The target is a DUF1987 domain-containing protein from Bacteroidota.

Target sequence: MDDLFLKKTFNSPEVEFLADTGELSMAGRSIPEDPGEFYDRLIEWIKDYFVNPANKTVLSIKLEYINSGSSKYLLELLRIMKINHENGKQVHVKWYFEDGDESIQELGQHYEQTVQLPFEHIEYS

Starting nanobody, numbered sequentially along the chain: QVQLQESGGGLVQAGGSLRLSCAASGSLADFDWVGWYRQAPGKQREFVAISTDTYTIYAGSVKGRFTISRDNAKNTVYLQMNSLEPEDTAVYYCNVLKDLKLYWGQGTQVTVSA

Co-folded model of the target and the binder:
């Protein structure tokens, strides 16, 4: 299965999903004009990936900003991770937040409480 | 600023039903999601249900018994709770996500007696 690479734009994060290693990352700002169009590509890739995933899947999320239109799609992506975790796949989430960004920090804690996946919350400066 | 007010809690016997309401000071259409969480004494707050404009998610422990719904005209979120068990006893909180910020209500007590 092919890797997914999307270049960062002003309104959308850089995406690097590596199928062989299970290292999945997104970084930047998530304020796309059409969040469904952007996130459906990630969601479809993730569904296909979990047919035969790497031994361990780590999703790293480093968002400077996320709008309300995007946050529900990120929740859907995490829900798919949860379903596969419940089916025995090894899944972890790394949630990055900038020092002092209480909004991003609290959102990550809320996602963790909601989906009940192993999260690591990583503060950076 | 979003204000949330839960109501509809109370005492009910096991097997009974309750409907919780959460009135929001803003339009439900402006929220990315709305949800219900609960906290039993001595335990951490736990997820119950979430509703977006396209899908719902339920905790495994309430799936098939609880239904989240919305009335956009009244800016109110509901939690219909059927087949209640003593383990459902908790303070129930609604929340919303708007503009990357989480807003919480003050909670309503639900007590299920054997």

Every structure and every effect on binding described here is computed, not measured.

What does D32->S/D53->F/I57->P/L100->F do to the starting template? The nanobody's D32 hydrogen-bonds to target S71, D53 forms a salt bridge with K72, I57 rests on L75 and R79, and L100 on I66, S103 and L107. Predicted binding is weaker. No reliable pose emerges, so the cause cannot be traced.

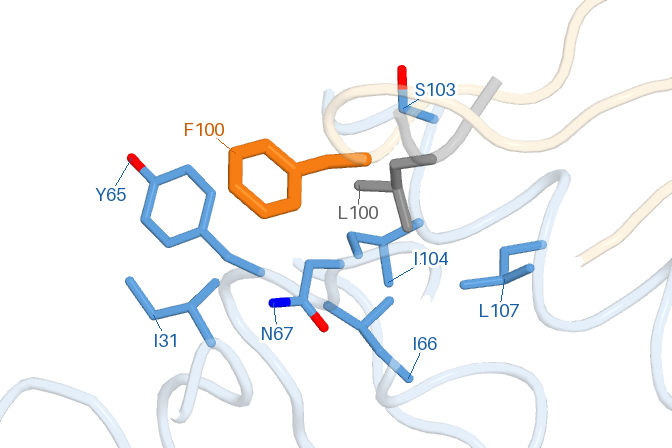
L100->F near target I66, S103 and L107, with the old side chain gray, the new one orange and target residues blue. Throughout, dashed lines are the polar contacts of just the one model drawn; the discussion ignores those that don't recur across predictions.

How does W33->Q fare? The tryptophan, in CDR1, lies against target S71, K72, L75, H110 and Y111. The variant is a poorer predicted binder, and its placement is uncertain. Glutamine probably cannot cover this broad, partly hydrophobic patch as a large ring does.

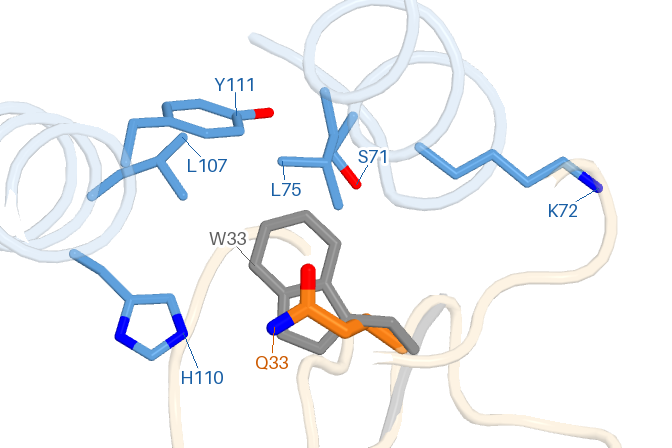
W33->Q laid onto the template's pose, near target L75, H110 and Y111.

What about D32->L/Y55->K/N95->R/L100->Y? Besides changing 32 and 100, this replaces Y55, which hydrogen-bonds to the target backbone at K72 and E76, and N95, which bonds to target H110. Predicted affinity falls sharply, leaving no trustworthy structure to interpret.

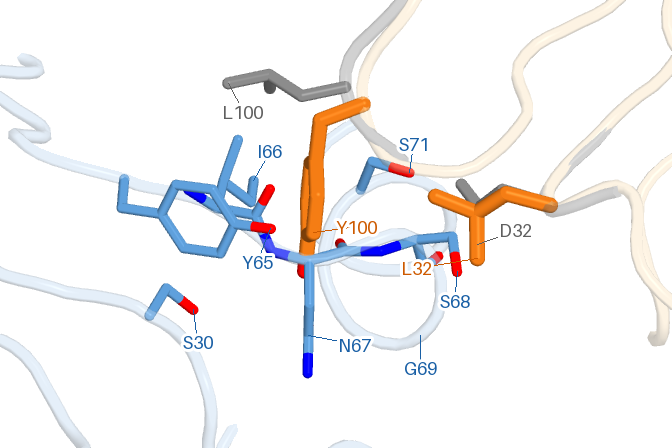
L100->Y and D32->L laid onto the template's pose, near target I66, S68 and S71.

And D32->M/L100->Q? D32 sits by target S68 and S71, while L100, in CDR3, touches I66, S103 and L107. Predicted binding is much stronger, and this becomes the template. M32 still touches S68, while Q100 meets Y65, S103 and I104 and hydrogen-bonds to the backbone of I66. An amide may suit that loop's available backbone, though neither mutation is tested alone.

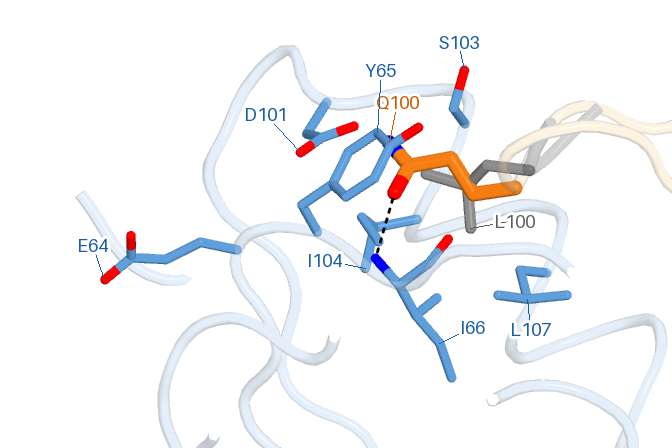
L100->Q among target Y65, I66, S103 and I104.

What comes of M32->S/W33->F/L97->N/L102->Q? Along with M32 and W33, this changes two CDR3 leucines: L97 against target L107, and L102 against E106 and H110. The variant is far inferior by the score and has no dependable pose. Stripping so much hydrophobic surface is a plausible cause.

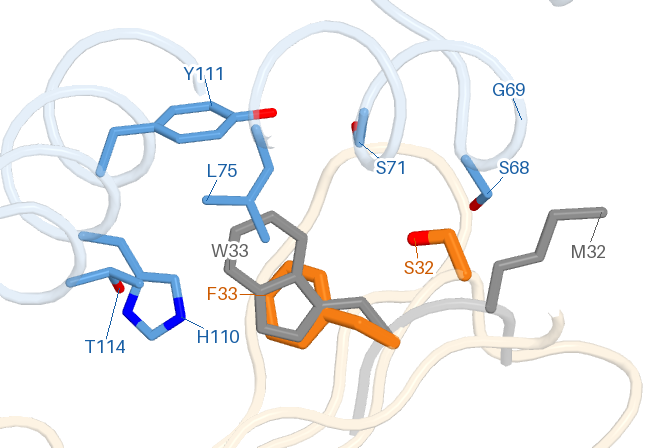
W33->F and M32->S laid onto the template's pose, near target S68, L75 and Y111.

How about M32->D/W33->Y/L97->F/Q100->L? This restores the original residues at 32 and 100, beside the target's I66 and S68, and changes the side chains facing L75 and L107. It is predicted to destabilize the complex greatly. The pose is too uncertain to say which mutation matters.

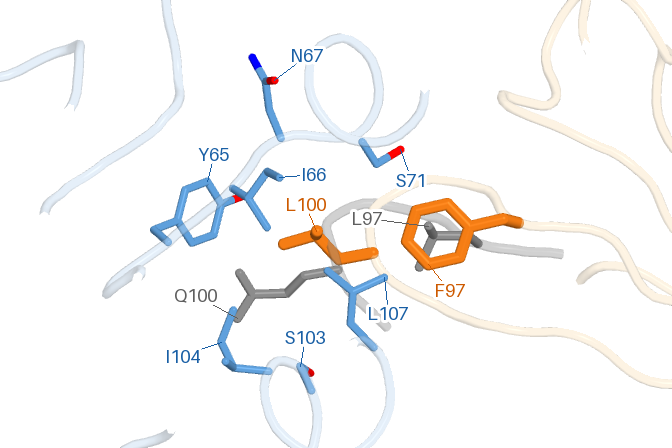
Q100->L and L97->F near target I66, I104 and L107.

What does I57->D do? In the template, this CDR2 isoleucine leans on target R79. Predicted affinity rises, and the mutation is carried forward. D57 keeps the contact and adds a salt bridge, suggesting that the arginine is better met by an opposite charge than by hydrocarbon alone.

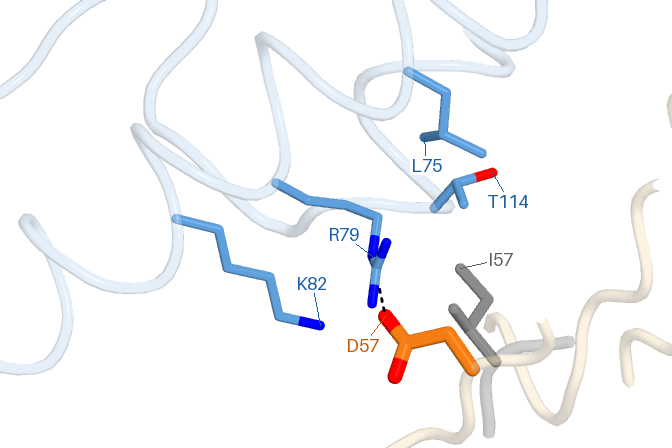
I57->D near target R79 and K82.

Does T56->S matter? The nanobody's T56 only grazes target R79. Predicted binding is about the same, so the template stays. Serine makes no lasting contact, and the missing methyl group apparently contributed little.

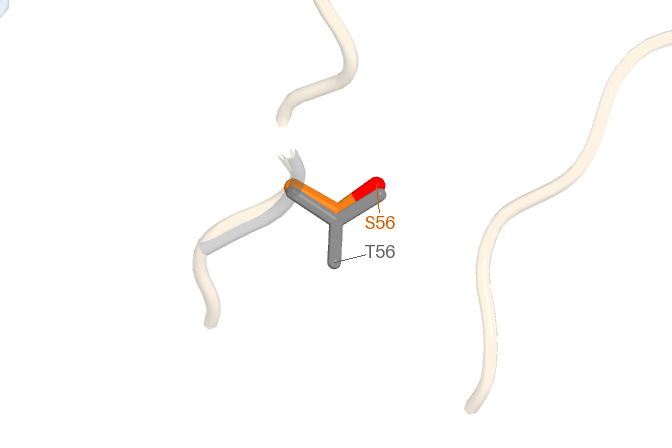
T56->S, with no target residue close enough to draw.

What happens with W33->Y/D57->E/L97->S/Q100->D? W33 now hydrogen-bonds to target H110, D57 pairs with R79, L97 touches L107, and Q100 bonds to the backbone of I66. This is a much poorer predicted binder. With no credible pose, the contacts offer no explanation.

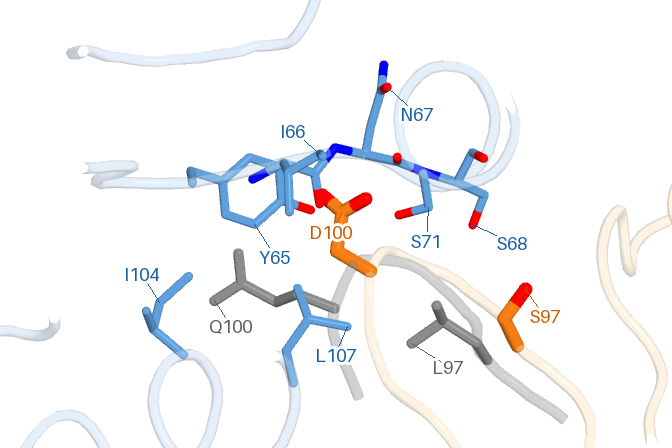
Q100->D and L97->S laid onto the template's pose, near target I66 and L107.

How does W33->F/T56->S compare? W33 spans target L75, H110, Y111 and T114, while T56 is peripheral. Predicted binding is weaker. F33 touches S71, L75 and Y111 but loses H110 and T114. Since T56->S alone was neutral, the likely cause is the smaller ring, which also lacks tryptophan's hydrogen-bonding NH.

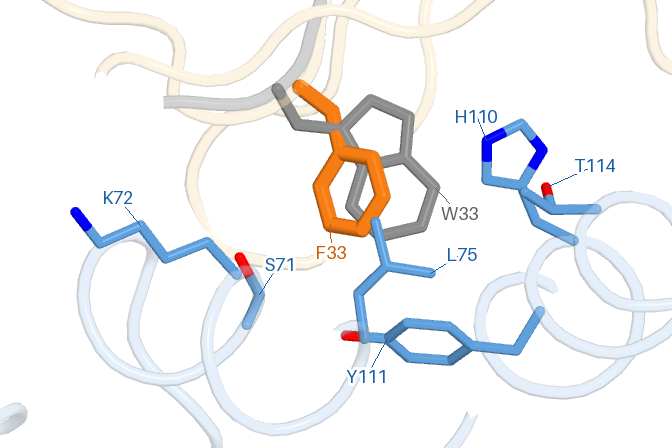
W33->F among target S71, L75, H110 and Y111.

What about A29->S/M32->D/T54->R/Y55->F? A29 has no regular partner, M32 touches target S68 and K72, T54 brushes K72, and Y55 bonds to that lysine's backbone while lying on L75 and R79. The variant is predicted to stabilize the complex and becomes the template.

R54 forms salt bridges with target D40 and E76 and lies against Y73. D32 hydrogen-bonds to the backbone of G69, S71 and K72, where a carboxylate can cap the start of a helix. F55 covers L75, E76 and R79, S29 stays out of contact, and D57 gains a salt bridge to K82. The new polar contacts plausibly explain the gain, but no mutation is isolated.

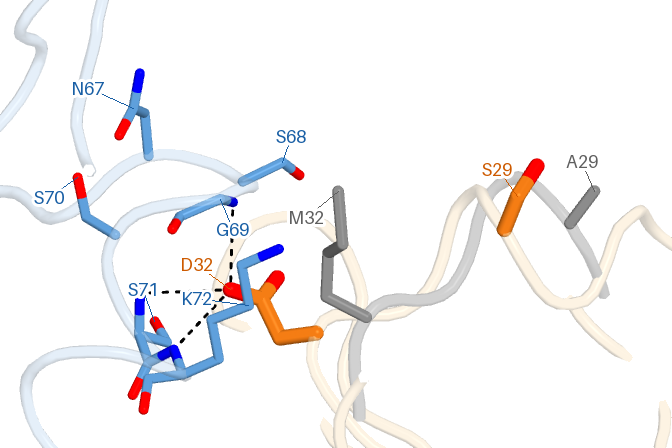
M32->D and A29->S near target S68, G69, S71 and K72.

What does R54->E/N95->S/L97->Q/K98->P bring? R54 pairs with target D40 and E76, N95 bonds to H110, L97 touches L107, and K98 skims S68. Predicted affinity drops steeply. E54 finds K72 but sits near the like-charged E76, and S95 hardly reaches H110. Q97 adds hydrogen bonds to S68 and S71, evidently too little to compensate.

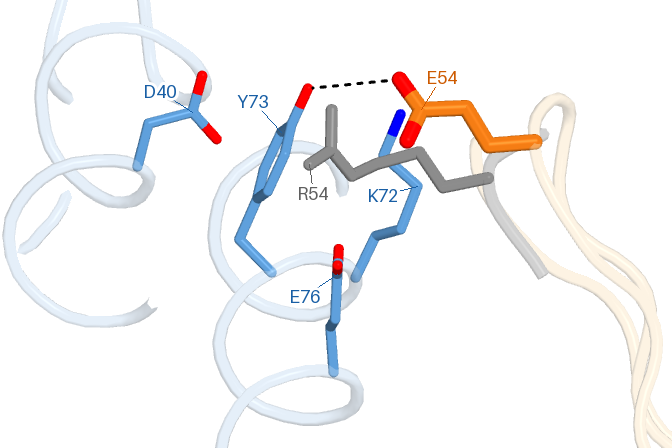
R54->E near target D40, K72 and E76.

Does D32->E change things? The aspartate bonds to the target backbone at G69, S71 and K72. The variant is inferior by the score. E32 trades those bonds for a salt bridge with K72, and the nanobody's D99 loses its bonds to S68. The extra methylene probably carries the carboxylate past the helix end.

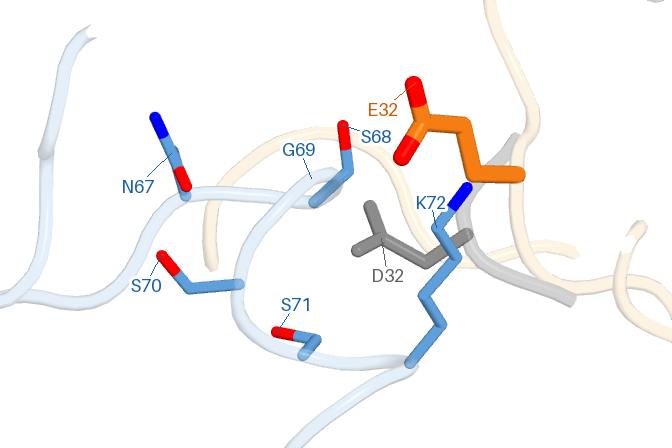
D32->E beside target G69, S71 and K72.

How does D57->N/K98->E fare? D57 pairs with target R79 and K82, while K98 is at the fringe of S68. Predicted binding weakens. N57 still touches R79 but forms neither salt bridge, and E98 remains marginal. Lost charge at 57 is the likelier reason, though D32 also loses backbone bonds.

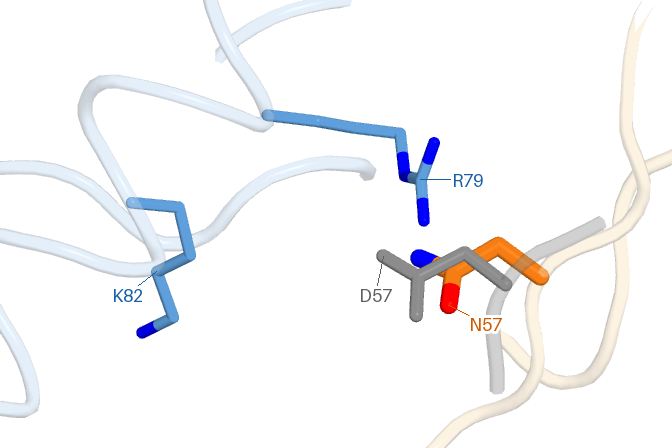
D57->N beside target R79 and K82.

And D53->N/R54->M/D57->A/L97->T? The three charged CDR2 residues pair with target K72, D40, E76, R79 and K82, and L97 touches L107. The result is a far poorer predicted binder. N53 hydrogen-bonds to K72, M54 rests on K72 and Y73, A57 scarcely reaches R79, and T97 bonds to H110. These neutral contacts seem a poor exchange for the salt bridges.

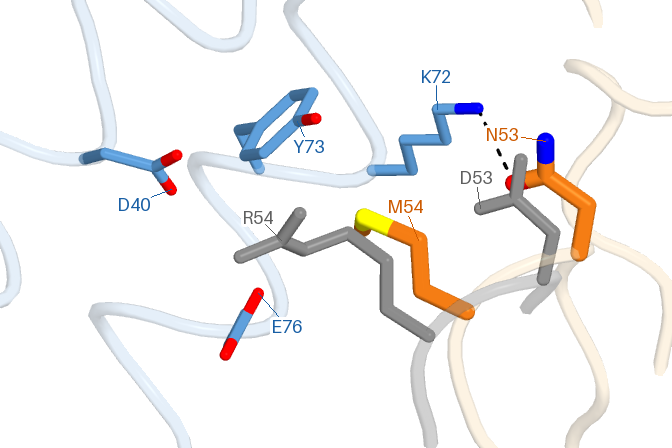
R54->M and D53->N near target D40, K72, Y73 and E76.

What follows from D53->R/T56->S/N95->D/L97->M? D53 pairs with target K72, T56 grazes R79, N95 bonds to H110, and L97 meets L107. Predicted affinity falls a long way. D95 and M97 keep their partners, but R53 has no stable contact, perhaps because the lysine repels it.

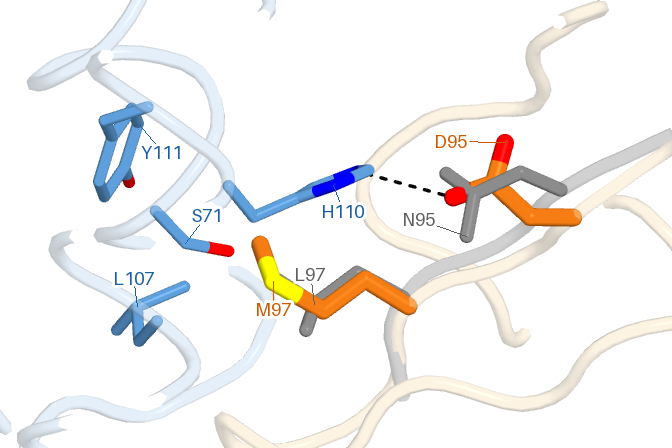
L97->M and N95->D near target S71, L107 and H110.

What does I50->H/D57->W do? I50, in CDR2, sits on target L75 and T114, and D57 pairs with R79 and K82. The pair is predicted to destabilize the complex severely. H50 touches only T114, W57 lies on E76 and R79 without salt bridges, and the nanobody shifts, breaking D32's backbone bonds. The bulkier rings may not fit the earlier arrangement.

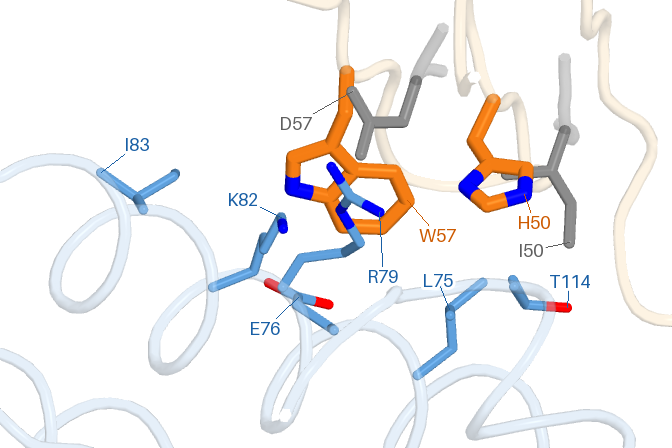
D57->W and I50->H near target L75, R79 and T114.

How about F55->I/Q100->V? F55 covers target L75, E76 and R79, while Q100 touches Y65 and bonds to the backbone of I66. Predicted affinity is essentially unchanged, and the template stays. I55 keeps the same partners, and V100 nestles against I66 and N67. Neither the ring nor that hydrogen bond appears essential here.

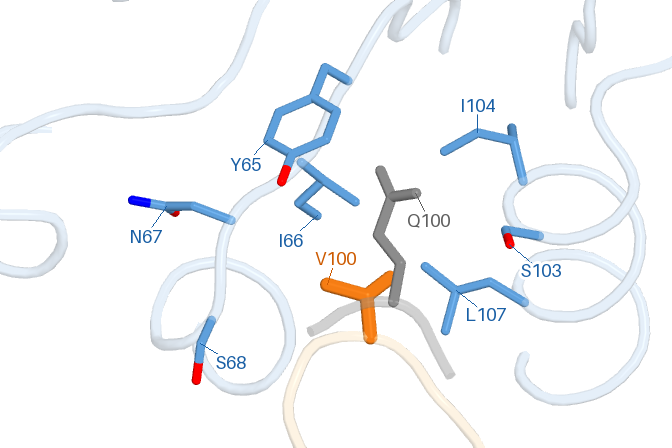
Q100->V near target Y65, I66 and N67.

What comes of R54->N/L102->Y? R54 bridges target D40 and E76, and L102 rests on H110. Predicted binding is much weaker. N54 keeps just a hydrogen bond to E76, while Y102 touches L107 and H110. Losing the salt bridges is a likely cause, though the larger tyrosine may contribute.

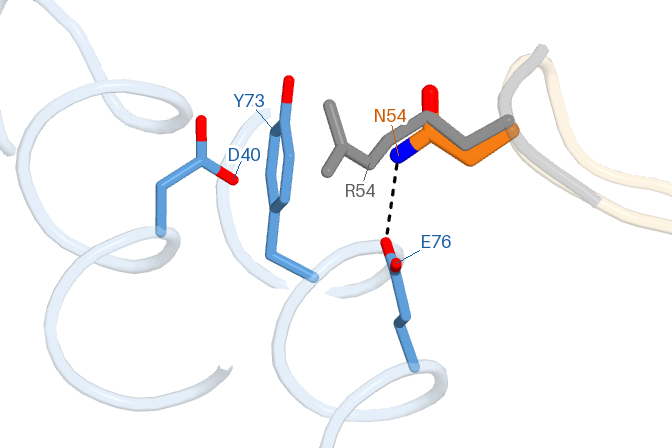
R54->N near target D40, Y73 and E76.

The best design is the template formed by A29->S/M32->D/T54->R/Y55->F. Relative to the start it carries A29->S/T54->R/Y55->F/I57->D/L100->Q, and it is a far better predicted binder with a confidently modelled interface.

Its sequence: QVQLQESGGGLVQAGGSLRLSCAASGSLSDFDWVGWYRQAPGKQREFVAISTDRFTDYAGSVKGRFTISRDNAKNTVYLQMNSLEPEDTAVYYCNVLKDQKLYWGQGTQVTVSA

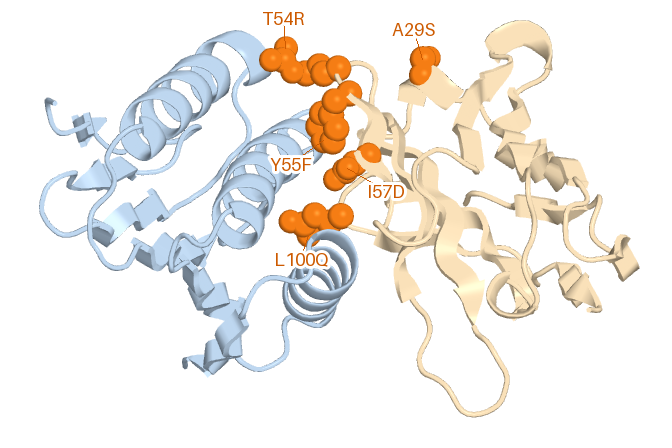
The final complex, with the target pale blue, the nanobody pale orange and side chains that differ from the start as orange spheres.

The predictions favor a hydrophobic core bordered by matched charges. Tryptophan at nanobody position 33 covers target L75, H110 and Y111, supported by I50 on L75 and T114 and by leucines at 97 and 102 on L107 and H110. Nanobody Y37 and N95 hydrogen-bond to H110. In CDR2, the favored pattern is aspartate at 53 for target K72, arginine at 54 for D40 and E76, and aspartate at 57 for R79 and K82. Aspartate at 32 fits the helix start at G69 better than glutamate does.

There is some latitude: 56 accepts serine, and isoleucine at 55 with valine at 100 does about as well as phenylalanine with glutamine. The predictions argue against shrinking W33, neutralizing or reversing the CDR2 charges, and putting bulky rings at 50 and 57, although much of that evidence comes from mutations made in combination.